Substitutions in a minibinder against the AP complex sigma subunit

The binder covered a surface of the AP complex sigma subunit where a helical stretch rich in aromatic side chains lies beside a strand and loops bearing charged residues. The starting design, a 66-residue minibinder, faced it with its second and third helices and the loop between them. All structures and binding effects described here, however believable, were computed and not measured.

Target sequence: MIHFILLQNRVGKTRLAKFYIPVDDAGQAQIKRQVHVIVNTRDTRATNFVSYESIKLVYRRYAGLFFILGIDQEDNDLMYVELIHLLVEVLDMFFKDVCELDLIFNFHKVFMIIDEMIMGGEIQEVSRPVILNRLQELEISSK

Starting design: PKTIEEQMREIEARLDAMDIEEVRAALIEANDINLLIHEPKSPQGRRLWALARRLSDKLERLEREQ

Structure prediction before any mutation:
Amino acid sequence: MIHFILLQNRVGKTRLAKFYIPVDDAGQAQIKRQVHVIVNTRDTRATNFVSYESIKLVYRRYAGLFFILGIDQEDNDLMYVELIHLLVEVLDMFFKDVCELDLIFNFHKVFMIIDEMIMGGEIQEVSRPVILNRLQELEISSK
Amino acid sequence: PKTIEEQMREIEARLDAMDIEEVRAALIEANDINLLIHEPKSPQGRRLWALARRLSDKLERLEREQ
């Protein structure tokens, strides 16, 4: 199960956060601070996953951002590394070289993309053509 | 201190008259407000997302006009 997804910049400012488990405001703030320290201090040669309290973090650096998932200890790390790669690819296709400003100025669209891939903390869709087609349909129906 | 609802109302009131820099600043504010909302499907969350969509559409239009 995915506990949360965070998109943070290099200085620790969170640009997107979604929690799939109940966490109060103080807990969310603590997670955002602690996760930033952990992923930003790791050697670039280290693996893209690390233990954090009772869970694991799986993350990727891309376009000046950290894409971070908090997952159960028993989950397959590789599956969630591939999920982050897919999210980055979809964002790049949708925004054409995604950057931090795209996340700020279009955060509602970024959430729509995440919601096509993840439902209730579980992976729902992993096909790029299916995701993009569903996003096109949602854009048309919401206009 | 201003509530989330007051912040959204102030943005909504100014939206039609905003220039490109004001729209960018408003989107930064909306992004920050979104991080404070626990329930995106709540009425408050839906109102914020609708406002963000309006701001984003206006930004896209203003960028084309430059």

In the starting model, binder R24, L27 and L59 lay against target F105, while binder A30, N31, N34, L48 and A52 surrounded target F107. Binder D32 paired with target K13, and binder H38 reached target D25 and Q28. Every substitution below was in the binder, and each design was made from, and compared with, the best design so far.

1. D32E+L59Y gave a large predicted loss. D32, in helix 2, had formed a salt bridge with target K13, and L59, in helix 3, had rested on target F105. Glutamate kept the charge on a longer arm, while tyrosine added a bulky ring. The complex could not be modelled reliably, so neither change could be singled out.

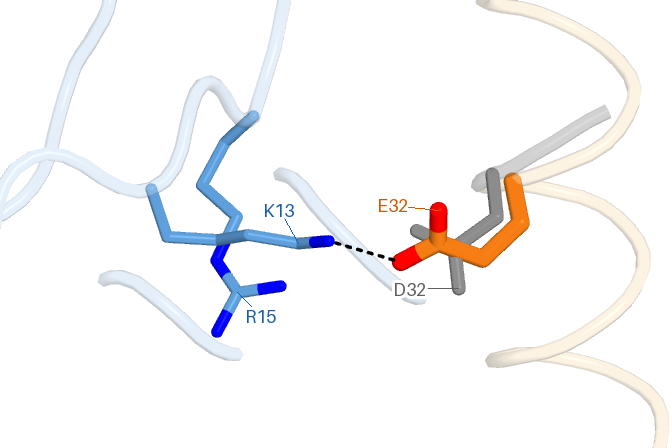
D32E near target K13 and R15, with the old side chain gray, the new one orange and target residues blue. These views use one predicted model apiece and draw its polar contacts as dashes; the text counts only contacts that most of the models share.

2. With L27I+H38Y, the modelled interaction became much weaker. L27, in helix 2, had touched target F105, and H38, in the loop, had hydrogen-bonded to target D25 and Q28. Isoleucine branches closer to the backbone than leucine, and tyrosine holds its polar group farther out than histidine. Either might have spoiled the fit, but no dependable pose emerged.

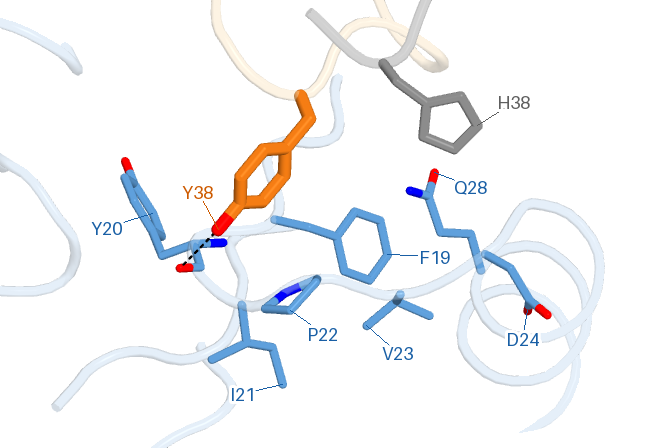
H38Y beside target residues F19 to D24 and Q28.

3. N31W+S56Q produced a large predicted loss. Both original side chains had hydrogen-bonded to the target backbone, N31 at R15 and S56 at F105, and N31 had also contacted target I104 and F107. The binder's placement became uncertain. Such bonds need close approach, which the larger side chains may have prevented.

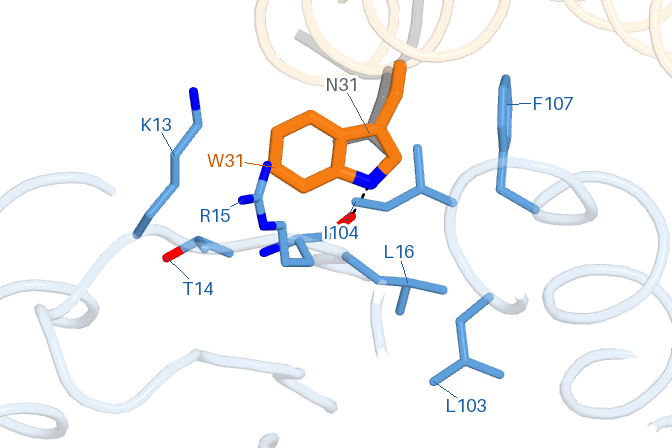
N31W among target K13 to L16, L103, I104 and F107.

4. A30S+R53L weakened the modelled interaction. S30 still touched target F107, and L53, in helix 3, still lay against target H108, but arginine's hydrogen bond to target S142 was gone. Binder S56 also traded its bond to the target F105 backbone for one to N106. These changes, or a hydroxyl beside an aromatic face, could have been responsible.

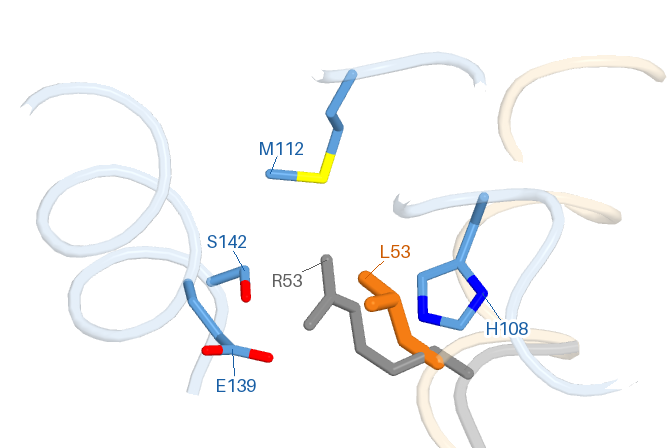
R53L with target H108, M112, E139 and S142.

5. L48M+A52G left predicted binding essentially unchanged. Both helix 3 residues had sat against target F107; afterwards M48 only grazed it, and G52 only grazed F107 and H108. Binder S56 gained a hydrogen bond to target N106. Close packing at these two positions appeared dispensable, unless the new bond compensated.

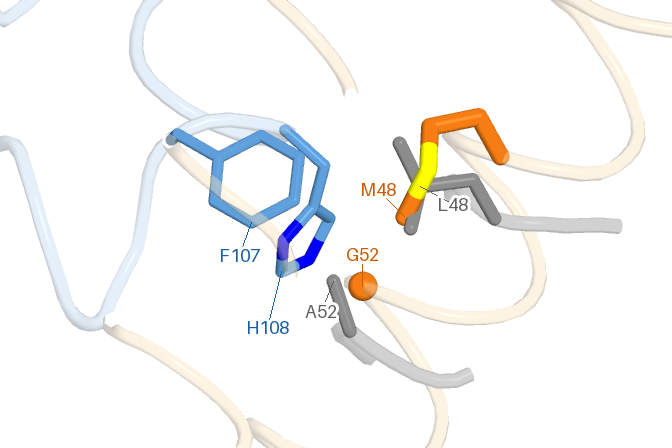
A52G and L48M beside target F107 and H108.

6. N34I+A52L resulted in a predicted loss. The original residues had contacted target F107 from helices 2 and 3, and the variant had no trustworthy pose. Although hydrophobic side chains generally suit phenylalanine, these may have crowded the space occupied by its ring.

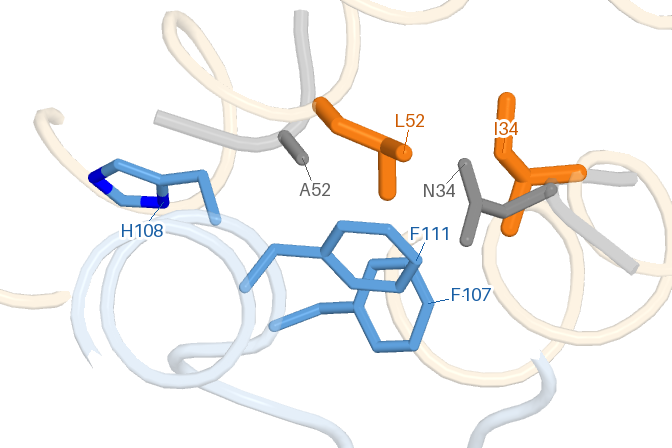
N34I and A52L with target F107, H108 and F111.

7. For L27H+S56R, the predicted loss was large. Histidine put a polar ring where leucine had met target F105, and a long, charged arginine replaced the serine bonded to that residue's backbone. No reliable arrangement was found, but both changes plausibly disturbed the same small patch.

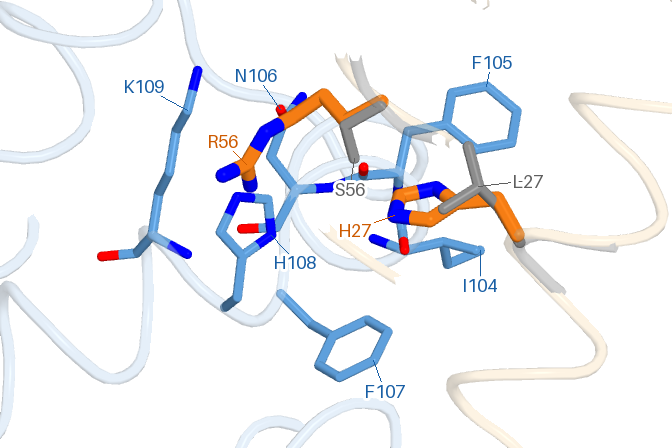
S56R and L27H, laid onto the earlier design's pose, with target I104 to K109.

8. L27I+L59F made the modelled interaction far weaker. Both leucines had contacted target F105, and the pose became uncertain even though both replacements were hydrophobic. Together with designs 1, 2 and 7, this suggested that side-chain shape mattered around F105, although neither leucine was changed alone.

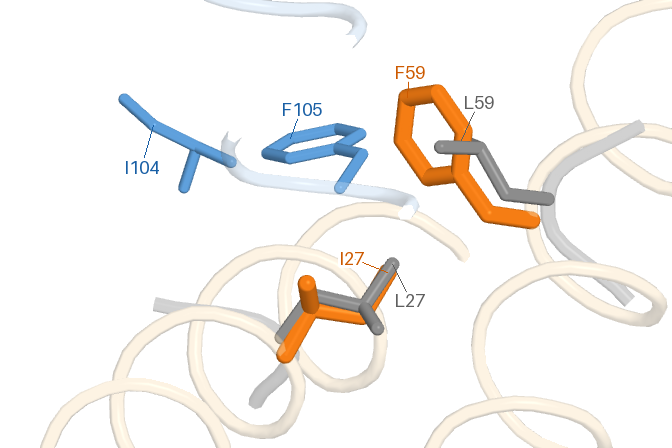
L27I and L59F next to target I104 and F105.

9. L35V+A52G brought a predicted gain and became the best design so far. In helix 2, L35 had touched target T14 and L16; the shorter valine touched T14 and R15, and its backbone hydrogen-bonded to target K32. G52 again barely reached target F107 and H108. Binder D32 added a salt bridge to target R15 and S56 bonded to target N106, while R53 lost target S142. Since A52G had brought no gain in design 5, valine was the likelier contributor, perhaps by letting the helix settle closer to the strand.

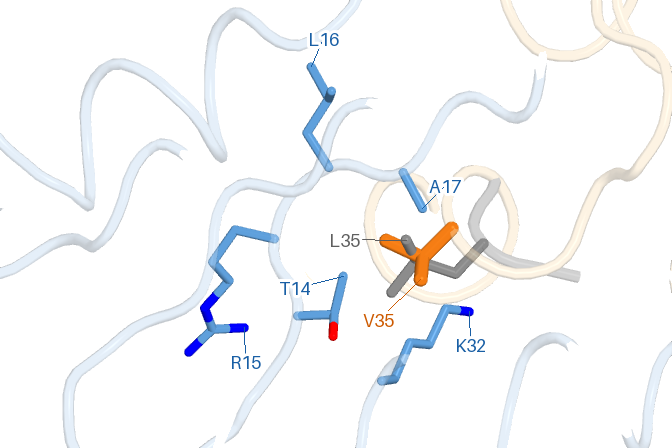
L35V with target T14 to A17 and K32.

10. K41D+W49L gave a large predicted gain, and both were carried forward. In the loop, K41 had made no lasting contact, whereas D41 formed a salt bridge with target K18, despite lying near the like charge of target D115. In helix 3, W49 had contacted target H108, F111 and M112 and bonded to the H108 backbone. Leucine gave up that bond and M112, but kept H108 and F111 and reached F107. The new charge pair and a snugger hydrophobic fit may both have helped.

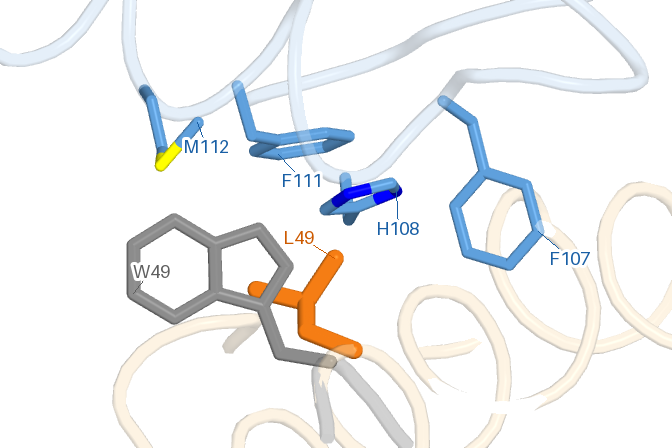
W49L against target F107, H108, F111 and M112.

11. N31V+H38Q had no clear effect on predicted binding and was not retained. Valine lost the hydrogen bond to the target R15 backbone but lay against R15, I104 and F107. Glutamine preserved histidine's bond to target D25, though not its contact with D24. Binder L27 gained target F107, while I28 lost target I104. Nonpolar contact at position 31 apparently could stand in for the hydrogen bond.

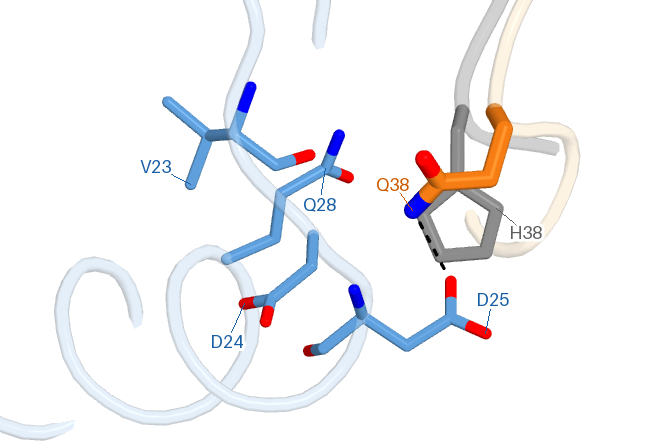
H38Q with target V23, D24, D25 and Q28.

12. After N31L+L49N, the modelled interaction was much weaker. L31 lost the backbone bond and touched the same target residues as valine had. N49 only brushed target F107, H108 and F111, which leucine had covered, and a new bond from binder H38 to target Q28 did not make up the difference. A polar amide on this aromatic patch was the likelier cause, though a poor fit of L31 remained possible.

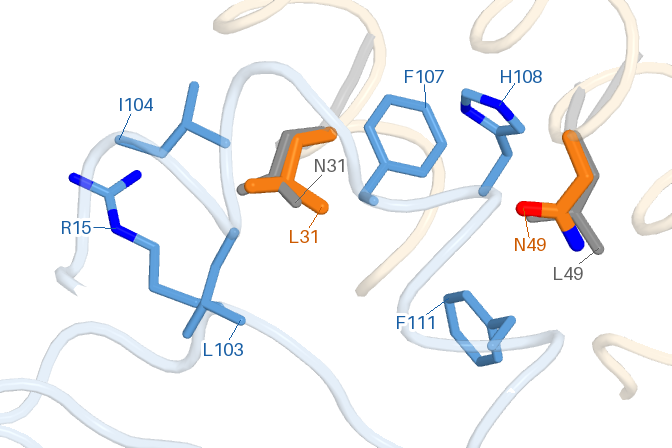
N31L and L49N with target R15, L103, I104, F107, H108 and F111.

13. N31H+D32E was neutral in the predictions and was set aside. Histidine kept the bond to the target R15 backbone and the contacts with I104 and F107, and also leaned on R15. Glutamate lost aspartate's salt bridges to target K13 and R15. Binder I28 shifted from target I104 to F105, H38 gained a backbone bond to target Q28, and S56 lost target N106. The salt bridges thus seemed replaceable here, which pointed toward L59Y as the problem in design 1.

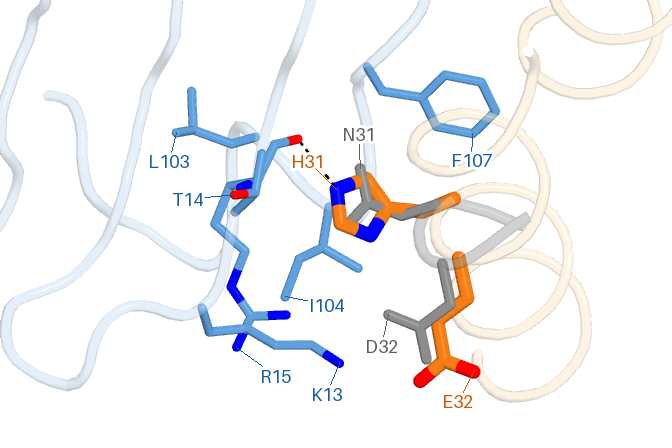
N31H and D32E with target K13 to R15, L103, I104 and F107.

14. H38R+L48A strengthened the modelled interaction and became the best design so far. Histidine had touched target D24 and hydrogen-bonded to D25; arginine formed a salt bridge with D25, and its backbone bonded to target Q28. Position 48 only skimmed target F107 before and after. A positive charge beside the acidic target residues was the more evident explanation, although it was not tested alone.

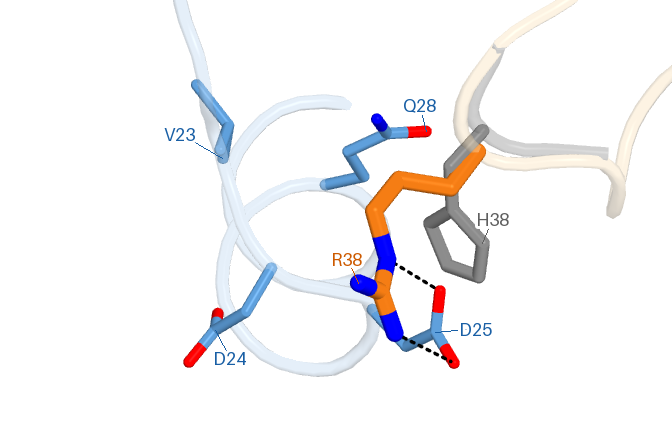
H38R with target V23, D24, D25 and Q28.

15. D32P+D41L led to a large predicted loss. It removed the carboxylates that had paired with target K13 and R15 (from D32) and K18 (from D41), and no credible pose remained. Proline may also have distorted helix 2, so the loss could not be assigned to charge alone.

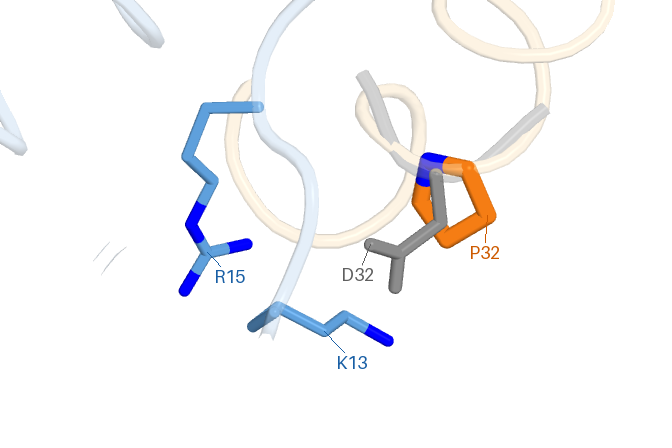
D32P near target K13 and R15.

16. With R38N+P40I, predicted binding stayed about level, and neither was kept. Asparagine replaced the salt bridge with hydrogen bonds to target D25 and the V23 backbone, and the bond to target Q28 persisted. Also in the loop, I40 kept proline's contact with target F111 and added K18, while binder D41 was no longer close to target D115. These changes may have offset the missing charge pair.

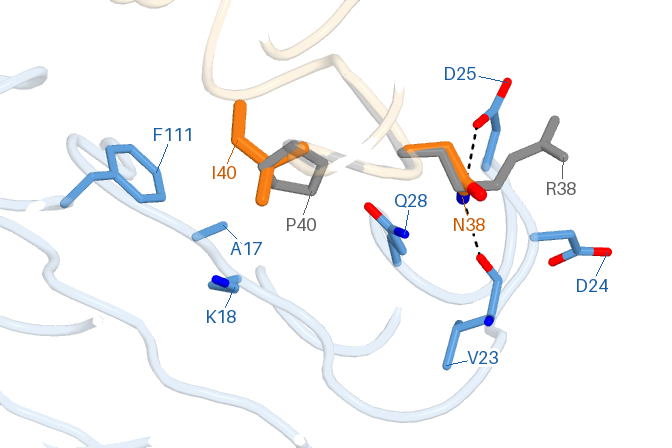
R38N and P40I with target A17, K18, V23 to D25, Q28 and F111.

17. L36F+R38I gave a predicted loss. L36, in helix 2, had barely reached target D25, and phenylalanine found no stable partner. I38 lay against D25 without the salt bridge or the bond to target Q28, and binder I28 lost target I104. A hydrocarbon side chain probably suited this acidic site poorly.

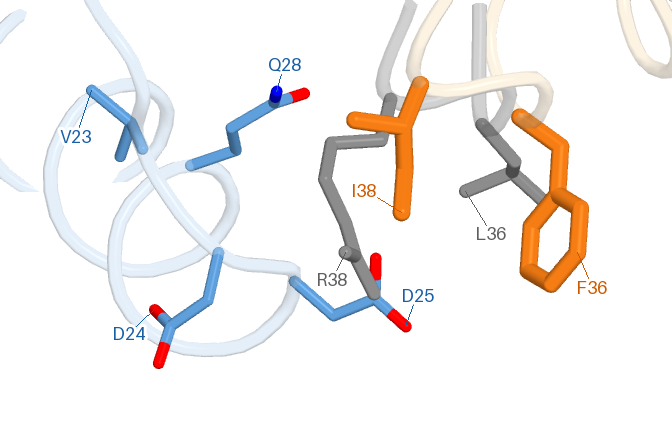
R38I and L36F with target V23, D24, D25 and Q28.

18. R38N+G52F sharply weakened the modelled interaction. N38 hydrogen-bonded to target D25 and Q28 in place of the salt bridge. Where glycine had made little contact, F52 pressed on target F105 to H108, but binder I28 lost target I104, and A30 and N31 lost target F107. As R38N had been tolerated in design 16, the new ring probably pushed helix 2 away from the target.

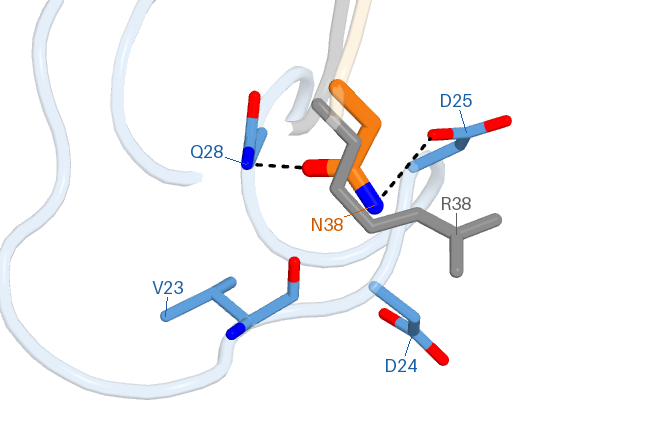
R38N with target V23, D24, D25 and Q28.

Design 14 was the best overall. It combined L35V+H38R+K41D+L48A+W49L+A52G and showed a large predicted gain over the start, with a confidently modelled interface.

Final design: PKTIEEQMREIEARLDAMDIEEVRAALIEANDINVLIREPDSPQGRRALALGRRLSDKLERLEREQ

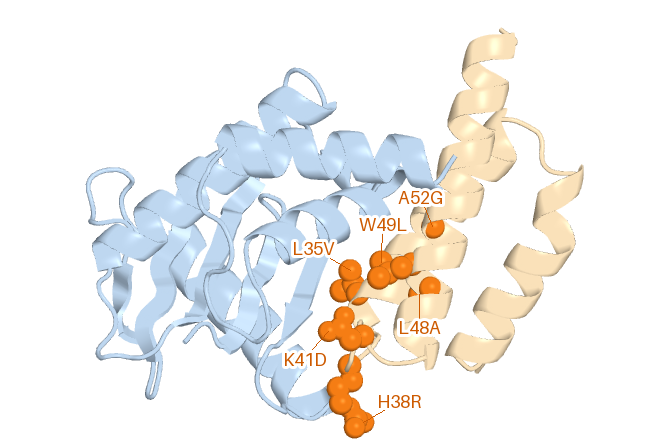
The whole final complex, with the target pale blue, the binder pale orange and side chains that differ from the start as orange spheres.

Because substitutions came in pairs, individual preferences remained inferences. Around the target's aromatic patch, the predictions favored leucines at binder positions 27 and 59 against F105, leucine at 49 against F107, H108 and F111, and serine at 56 for bonding to F105 and N106. Glycine or alanine suited position 52, while position 31 accepted asparagine, histidine or valine.

At the charged edge, the predictions favored valine at binder position 35 beside target T14 and R15, aspartate at 41 opposite K18, and arginine at 38 opposite D25, with asparagine a possible alternative. Aspartate at 32 paired with target K13 and R15 but appeared less essential. They disfavored bulk at binder positions 52 and 56, aromatic rings at 59, tryptophan at 31, proline at 32, a polar side chain at 49 and a hydrophobic one at 38.